# Side-chain changes in a minibinder against a surface-adhesin protein E-like domain

The target was a surface-adhesin protein E-like domain-containing protein from Burkholderiaceae.

Target sequence: MKRSALAGAMLAFMINGACAANWTTLIEGSTTAVYVDTSSVVHDKNLTRTRVRVVFGDPQPYSAPFPTKSMVSLWSFNCADKTWSMGETTMVGTAPGEVSVSPEYPDDYDNVVPDSMQKLVMDYVCKKS

Starting binder sequence: MKLIRRRYEFSPKGPIDVLIYDRYVFYIHLKTGEASLYDRKTMELLAREIVDPDDPEAGFERMRAEVEA

Computed backbone of the complex, before any changes:
Amino acid sequence: MKRSALAGAMLAFMINGACAANWTTLIEGSTTAVYVDTSSVVHDKNLTRTRVRVVFGDPQPYSAPFPTKSMVSLWSFNCADKTWSMGETTMVGTAPGEVSVSPEYPDDYDNVVPDSMQKLVMDYVCKKS
Amino acid sequence: MKLIRRRYEFSPKGPIDVLIYDRYVFYIHLKTGEASLYDRKTMELLAREIVDPDDPEAGFERMRAEVEA
Repeated sequence: MKRSALAGAMLAFMINGACAANWTTLIEGSTTAVYVDTSSVVHDKNLTRTRVRVVFGDPQPYSAPFPTKSMVSLWSFNCADKTWSMGETTMVGTAPGEVSVSPEYPDDYDNVVPDSMQKLVMDYVCKKS
Repeated sequence: MKLIRRRYEFSPKGPIDVLIYDRYVFYIHLKTGEASLYDRKTMELLAREIVDPDDPEAGFERMRAEVEA
């Protein structure tokens, strides 16, 4: 219901520049690269949400019915608790039309593991002036 | 101890299997078998050992027993 009811609102958001992205590189490696869309960062009380792009040197098996070359995911952090969740994720393969969307588990927060990619993104987006 | 959630993650060193228990987080590099056991409340590293990545629950139970001894 909410997605259907928001169809007209999505057009209004696009007019307001909701489509603009500003990808900043956090990891640039031959096997994995990680980018944060800094224009997508939203601070809502204790939660900070951002779009994260992960690009693989070689396409990786995951949950799509094709090897995934890249994905864009909505990550949500509780900066105080140092926990995170993975929300809606778009997975893209190497061939035309290889796109799959998964809601994942946006309400399930887990501790951010030290030395993880999630730790690097959290440290970046949870900074405040 | 009950497994609460399991995640499949990625790293520059390859795929990661993350097993989340009530009191611990168990983090395993699947290509090497290097496993890290963390206290779930503090996220302090309690132990790091090589385990069989094809039997992560057995590795967890062994490492948990060693830490709790």

All structures and binding outcomes below were computational predictions, and none was measured experimentally.

## Glu9Leu

Glu9, in the binder's first strand, only grazed target Trp84 and Gln118. Replacing it with leucine was predicted to improve binding greatly, and this variant became the working design.

Leu9 packed against Trp84, which binder Arg7 released. Next door, binder Phe10 gained a main-chain hydrogen bond to target Met117, while binder Ile16 and Val18 settled against target Ser116 and Val113, respectively. A nonpolar side chain probably suited the tryptophan ring better than a carboxylate and let the strand sit more snugly.

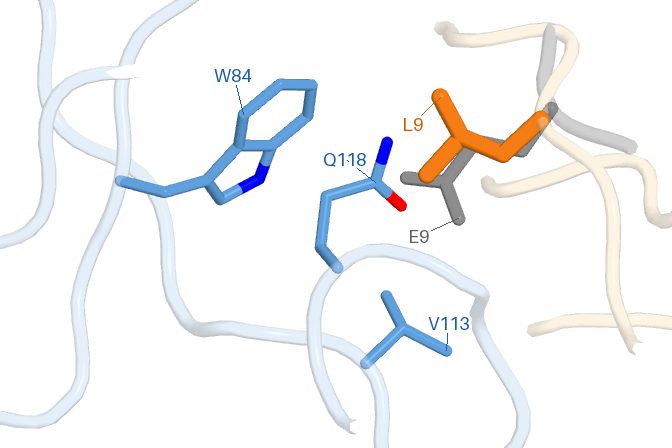
Glu9Leu near target Trp84, Val113 and Gln118, with the old side chain in gray, the new one in orange and target residues in blue. Each close-up shows one of several predicted models, with close polar atoms joined by dashes; the text follows the consensus of the predictions, so the two can differ.

## Pro12Leu

Binder Pro12, in the loop after the first strand, rested on target Ile27 and Met117. With leucine there, predicted binding was essentially unchanged, and the working design kept proline.

Leu12 reached Ile27 but lost Met117. Exchanging one nonpolar residue for another apparently offered little on its own.

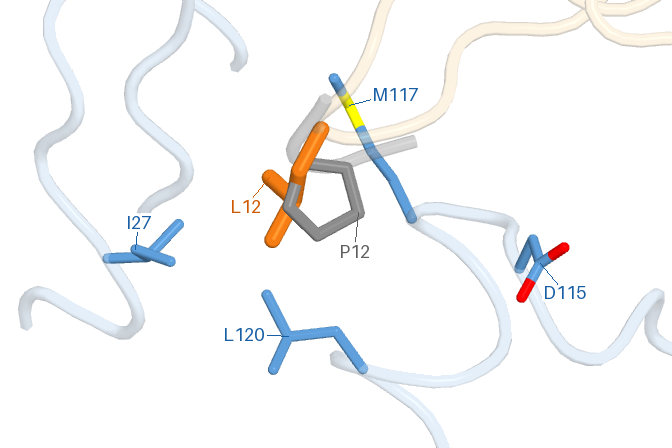
Pro12Leu with target Ile27, Asp115, Met117 and Leu120.

## Ile20Ala

Ile20, in the binder's second strand, lay against target Asp110. Shortening it to alanine had little predicted effect on binding and was not adopted.

Ala20 made no persistent target contact. The lost packing, between a hydrocarbon and a charged residue, had probably contributed little.

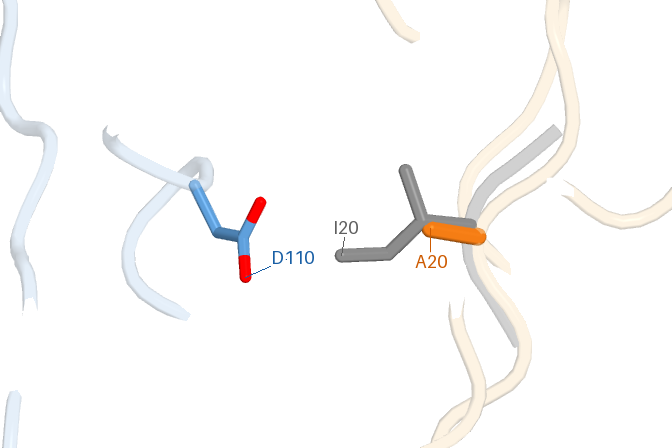
Ile20Ala beside target Asp110.

## Tyr8Arg

Tyr8, in the binder's first strand, brushed target Tyr62. Arginine was predicted to leave binding about the same, so the working design stood.

Arg8 made only glancing contact with target Pro61 and Tyr62. Neither side chain engaged this loop firmly here, which may explain the indifference.

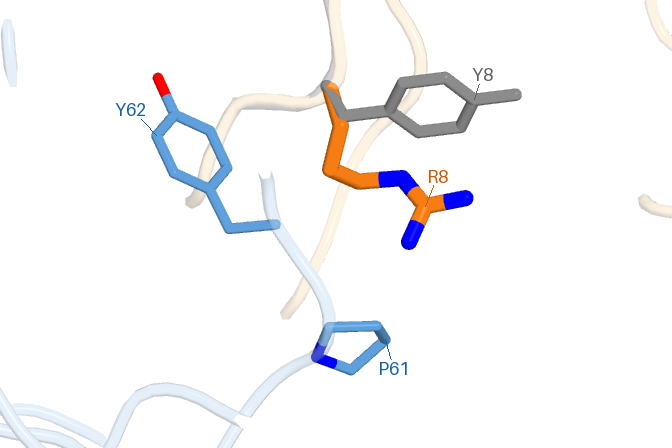
Tyr8Arg near target Pro61 and Tyr62.

## Arg48Lys

Arg48, in the binder's fifth strand, had marginal contact with target Asp115. The change to lysine was predicted to be neutral for binding and was set aside.

Lys48 kept the positive charge but had no stable contact with the target, suggesting a peripheral position.

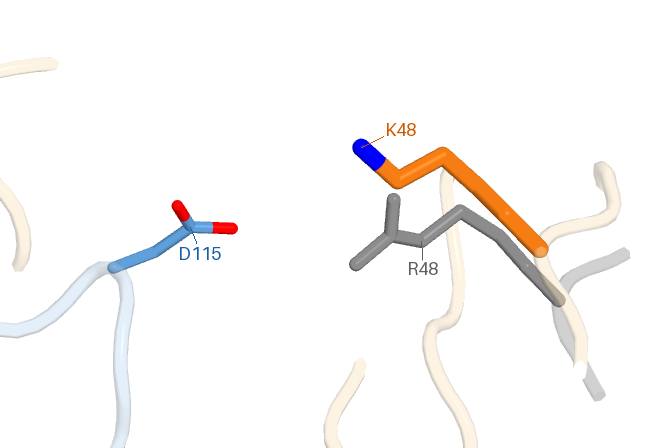
Arg48Lys near target Asp115.

## Tyr8Arg + Pro12Leu + Tyr27Lys + His29Tyr

This variant revisited binder Tyr8, near target Tyr62, and binder Pro12, on target Ile27 and Met117. It also changed Tyr27 and His29 in the binder's third strand. Both hydrogen-bonded to and packed against target Asp115, and Tyr27 also touched target Val113. The combination was predicted to improve binding, and all four changes entered the working design.

Arg8 now packed against Tyr62, and Leu12 held both hydrophobic partners while its backbone hydrogen-bonded to target Thr31. Lys27 retained Val113, hydrogen-bonded to the backbone of target Pro114 and formed a salt bridge with Asp115, to which Tyr29 also hydrogen-bonded. Lysine plausibly suited this loop by pairing a nonpolar stem with a charged tip. The first two changes had been neutral singly, so the gain could have come from the third strand or from the changes acting together.

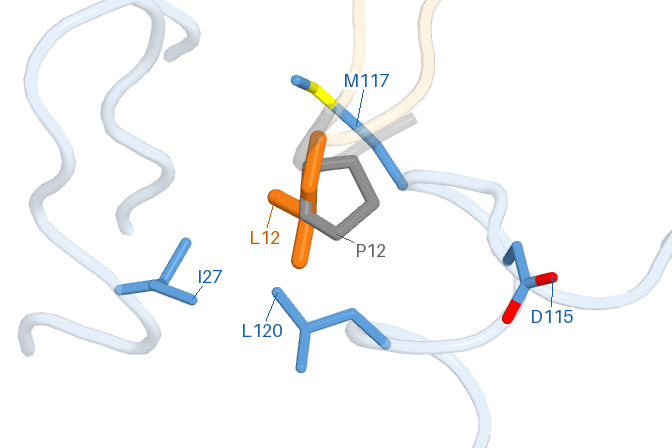
Pro12Leu, one of the combined changes, with target Ile27, Asp115, Met117 and Leu120.

## Leu45Val

Binder Leu45 occupied a loop with no lasting target contact. Valine made no appreciable difference to predicted binding, and leucine was retained.

Val45 likewise stayed clear of the target. The salt bridge from binder Lys27 to target Asp115 disappeared, hinting that it was dispensable.

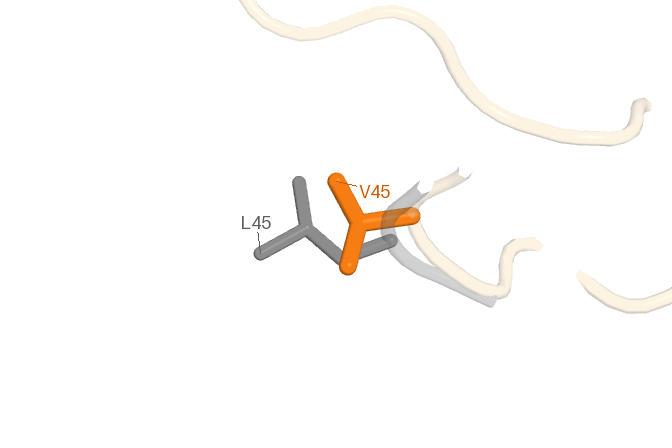
Leu45Val, with no target residue close enough to be drawn.

## Arg7Phe + Leu9Arg + Phe10Ala + Met43Phe

Binder Arg7 formed a salt bridge with target Asp110 and a hydrogen bond to the Asp108 backbone. Binder Leu9 lay on target Trp84 and Gln118, binder Phe10 nestled among target Phe56, Gln60, Tyr62 and Met71, and binder loop residue Met43 covered target Asn111 and Val113. Changing all four was predicted to impair binding severely, and the variant was discarded.

No reliable bound arrangement emerged. Losing a salt bridge, putting a charge beside the tryptophan and removing the phenyl ring could each have contributed, but their effects could not be separated.

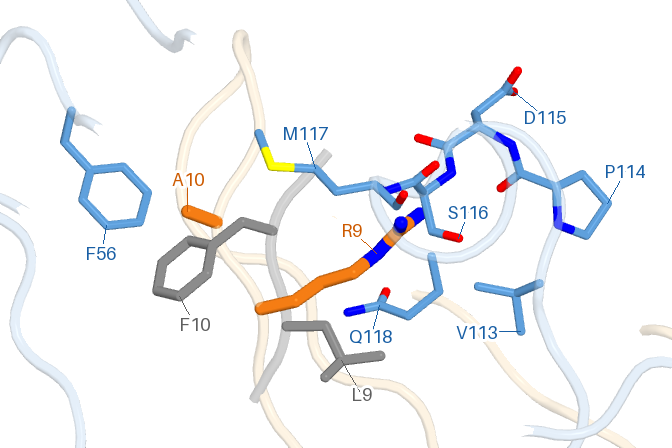
Phe10Ala and Leu9Arg, overlaid on the earlier design's pose, with target Phe56 and the stretch from Val113 to Gln118.

## Lys13Arg

Binder loop residue Lys13 had no regular partner on the target. Binding was predicted to be much the same with arginine, and the change was not kept at this stage.

Arg13 formed a salt bridge with target Asp115, and binder Ser11 packed against the same residue, but binder Lys27 lost its own bridge. One ion pair seemed simply to replace another.

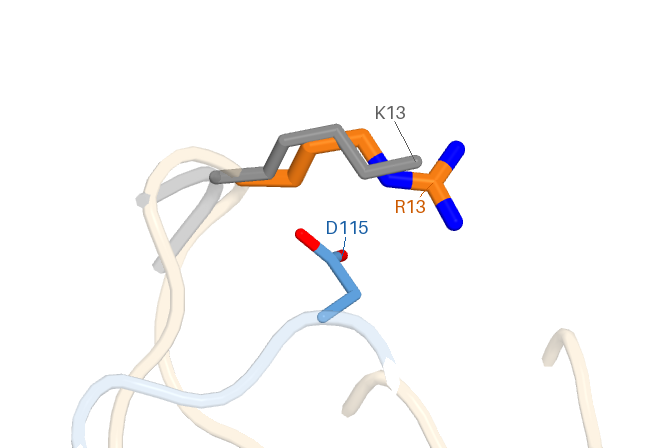
Lys13Arg near target Asp115.

## Arg5Ala + Arg8Tyr + Pro15Val + Met43Thr

Arg5, in the binder's first strand, formed salt bridges with target Asp108 and Asp110. Binder Arg8 leaned on target Tyr62, binder Pro15 skimmed target Gln60, and binder Met43 touched target Asn111 and Val113. Together the changes were predicted to impair binding sharply, and none was kept.

The binder could not be placed with confidence. Removing the charge facing the aspartates was a plausible cause, though the other changes may have shared responsibility.

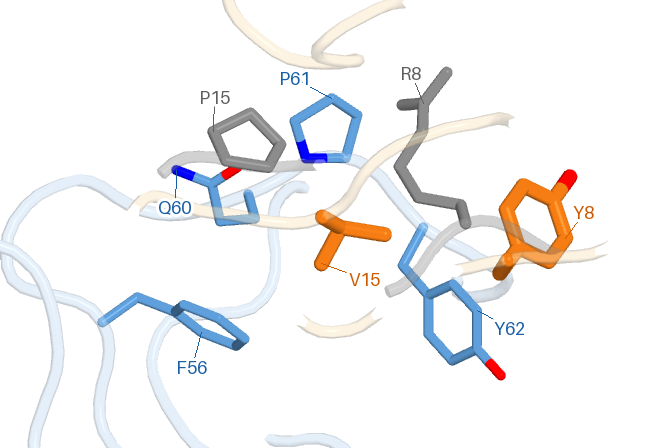
Pro15Val and Arg8Tyr with target Phe56, Gln60, Pro61 and Tyr62.

## Arg5Tyr + Pro15Met + Val25Phe + Arg40Leu

Binder Arg5 bridged target Asp108 and Asp110, and binder Pro15 lay just within reach of target Gln60. Binder Val25 packed against target Asn111, to which binder Arg40 hydrogen-bonded through both side chain and backbone. A large impairment of binding was predicted, so the working design was left alone.

Tyr5 hydrogen-bonded to Asp110 but could not replace the salt bridges. Met15 remained peripheral, Phe25 added contact with target Val113, and Leu40 kept only the backbone bond. The first strand also lost hydrogen bonds from Arg7 to target Asp108 and from Phe10 to target Met117. Its loosening probably outweighed the added packing.

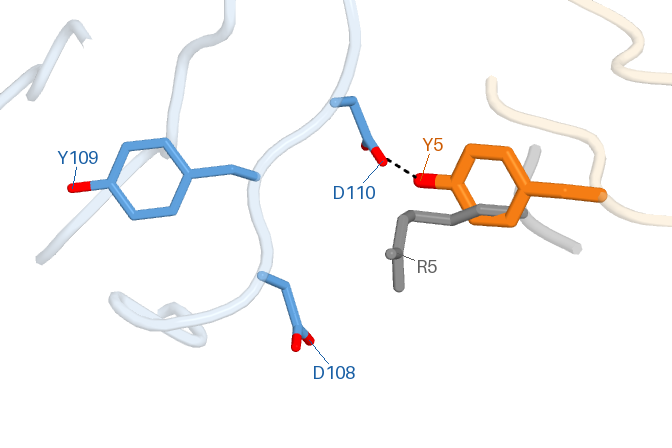
Arg5Tyr with target Asp108, Tyr109 and Asp110.

## Leu9Ile + Lys13Arg + Ile16Met + Arg40Ala

In the binder, Leu9 contacted target Trp84 and Gln118, Lys13 was unengaged, second-strand Ile16 grazed target Val113 and Ser116, and Arg40 hydrogen-bonded to target Asn111. This set was predicted to improve binding and was carried forward as the working design.

Ile9 preserved the packing of leucine, and Met16 rested against Ser116. Arg13 only approached target Asp115, which binder Ser11 now touched and binder Lys27 no longer bridged. Ala40 kept the backbone bond to Asn111, so the long side chain appeared unnecessary. Flexible methionine may have fitted more closely, but no single change could be credited.

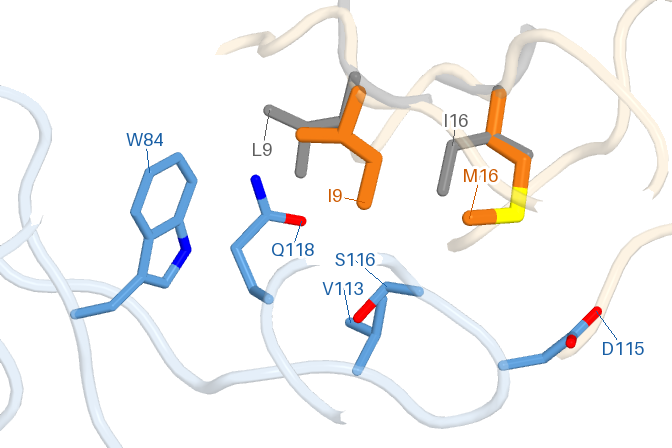
Leu9Ile and Ile16Met with target Trp84, Val113, Asp115, Ser116 and Gln118.

## Arg8Phe

Binder Arg8 was still packed against target Tyr62. Phenylalanine in its place was predicted to impair binding and was rejected.

Phe8 kept that contact, but binder Phe10 lost target Met71 and binder Leu12 lost its backbone bond to target Thr31. The ring may have displaced the strand. Since tyrosine and arginine had earlier been interchangeable, the preference seemed to depend on the surrounding sequence.

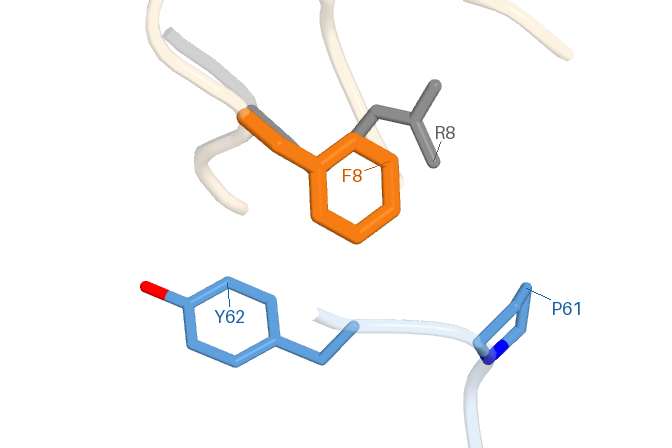
Arg8Phe beside target Pro61 and Tyr62.

## Arg5Gln + Arg7Leu + Arg8Gln + Arg13Met

Binder Arg5 and Arg7 paired with the target's Asp108 and Asp110 patch, and Arg7 also packed against target Trp84. Binder Arg8 contacted target Tyr62, while binder Arg13 lay at the edge of target Asp115. Neutralizing all four was predicted to impair binding heavily, and the arginines stayed.

Gln5 scarcely reached Asp110, Leu7 merely packed against it, and Met13 had no steady partner. Gln8 kept Tyr62 and hydrogen-bonded to the backbone of target Pro61. Although binder Lys27 regained its bridge to Asp115, that evidently did not compensate, and the unpaired Asp108 and Asp110 offered the likeliest explanation.

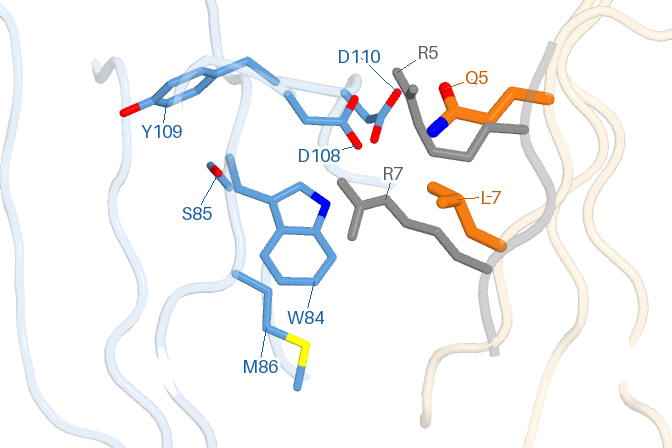
Arg7Leu and Arg5Gln with target Trp84, Ser85, Met86, Asp108, Tyr109 and Asp110.

## Phe10Leu

Binder Phe10 sat among target Phe56, Gln60, Tyr62 and Met71, with its main chain bonded to target Met117. Leucine alone was predicted to cause a large impairment of binding, so phenylalanine remained.

Leu10 kept Phe56, Tyr62 and the main-chain bond, and picked up packing with target Val54 and Met117. However, it lost Gln60 and Met71, and binder Leu12 lost its bond to target Thr31. This partly aromatic pocket apparently needed the size and flat shape of a phenyl ring as well as hydrophobicity.

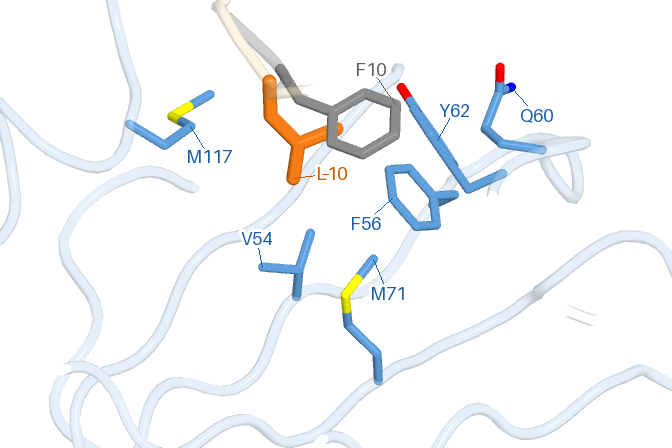
Phe10Leu among target Val54, Phe56, Gln60, Tyr62, Met71 and Met117.

## Arg5Leu + Arg8Lys + Phe10Tyr + Pro15Ser

Binder Arg5 engaged target Asp108 and Asp110, binder Arg8 touched target Tyr62, binder Phe10 filled the pocket beside target Phe56, and binder Pro15 brushed target Gln60. These changes were predicted to impair binding greatly and were not retained.

The bound position was too uncertain to assign contacts. Leu5 could not form salt bridges, and the Tyr10 hydroxyl may have crowded the pocket, but neither explanation was tested separately.

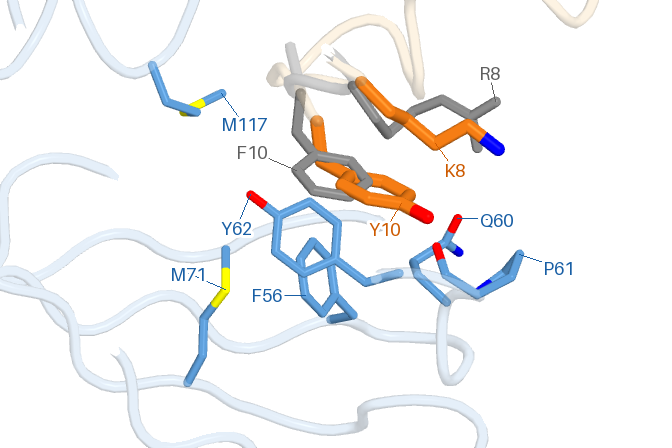
Phe10Tyr and Arg8Lys, overlaid on the earlier design's pose, with target Phe56, Gln60, Pro61, Tyr62, Met71 and Met117.

## Resulting design and target preferences

The best design carried Tyr8Arg + Glu9Ile + Pro12Leu + Lys13Arg + Ile16Met + Tyr27Lys + His29Tyr + Arg40Ala. It had a confidently modelled interface and was predicted to bind far better than the starting design.

Final binder sequence: MKLIRRRRIFSLRGPMDVLIYDRYVFKIYLKTGEASLYDAKTMELLAREIVDPDDPEAGFERMRAEVEA

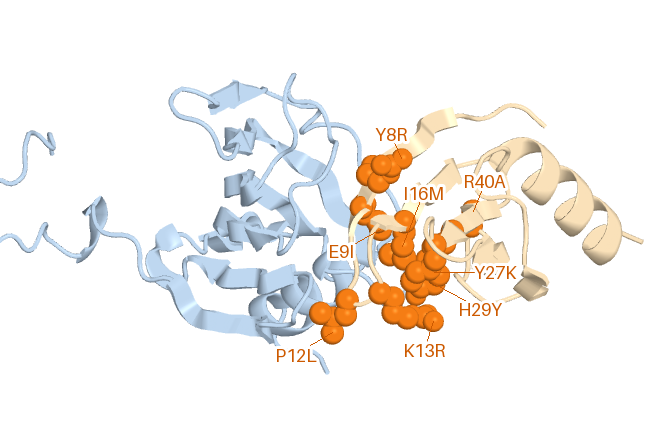
The final complex, with the target in pale blue, the binder in pale orange and side chains that differ from the start as orange spheres.

The predictions favored an interface built around the binder's first strand. The clearest preferences were phenylalanine at position 10, in the pocket of target Phe56, Gln60, Tyr62 and Met71, and leucine or isoleucine at position 9, against target Trp84. Arginines at positions 5 and 7 complemented target Asp108 and Asp110. Every variant replacing either fared much worse, although always alongside other changes. In the later design, position 8 favored arginine over phenylalanine beside target Tyr62.

Supporting contacts came from binder Leu12 on target Ile27 and Met117, and from binder Met16, Lys27 and Tyr29 along the target loop from Val113 to Ser116, all adopted only in combinations. Binder positions 13, 20, 45 and 48 tolerated the single changes tried, and salt bridges to target Asp115 appeared optional. The predictions argued against charge at position 9, a smaller side chain at position 10, and loss of the positive charges facing Asp108 and Asp110.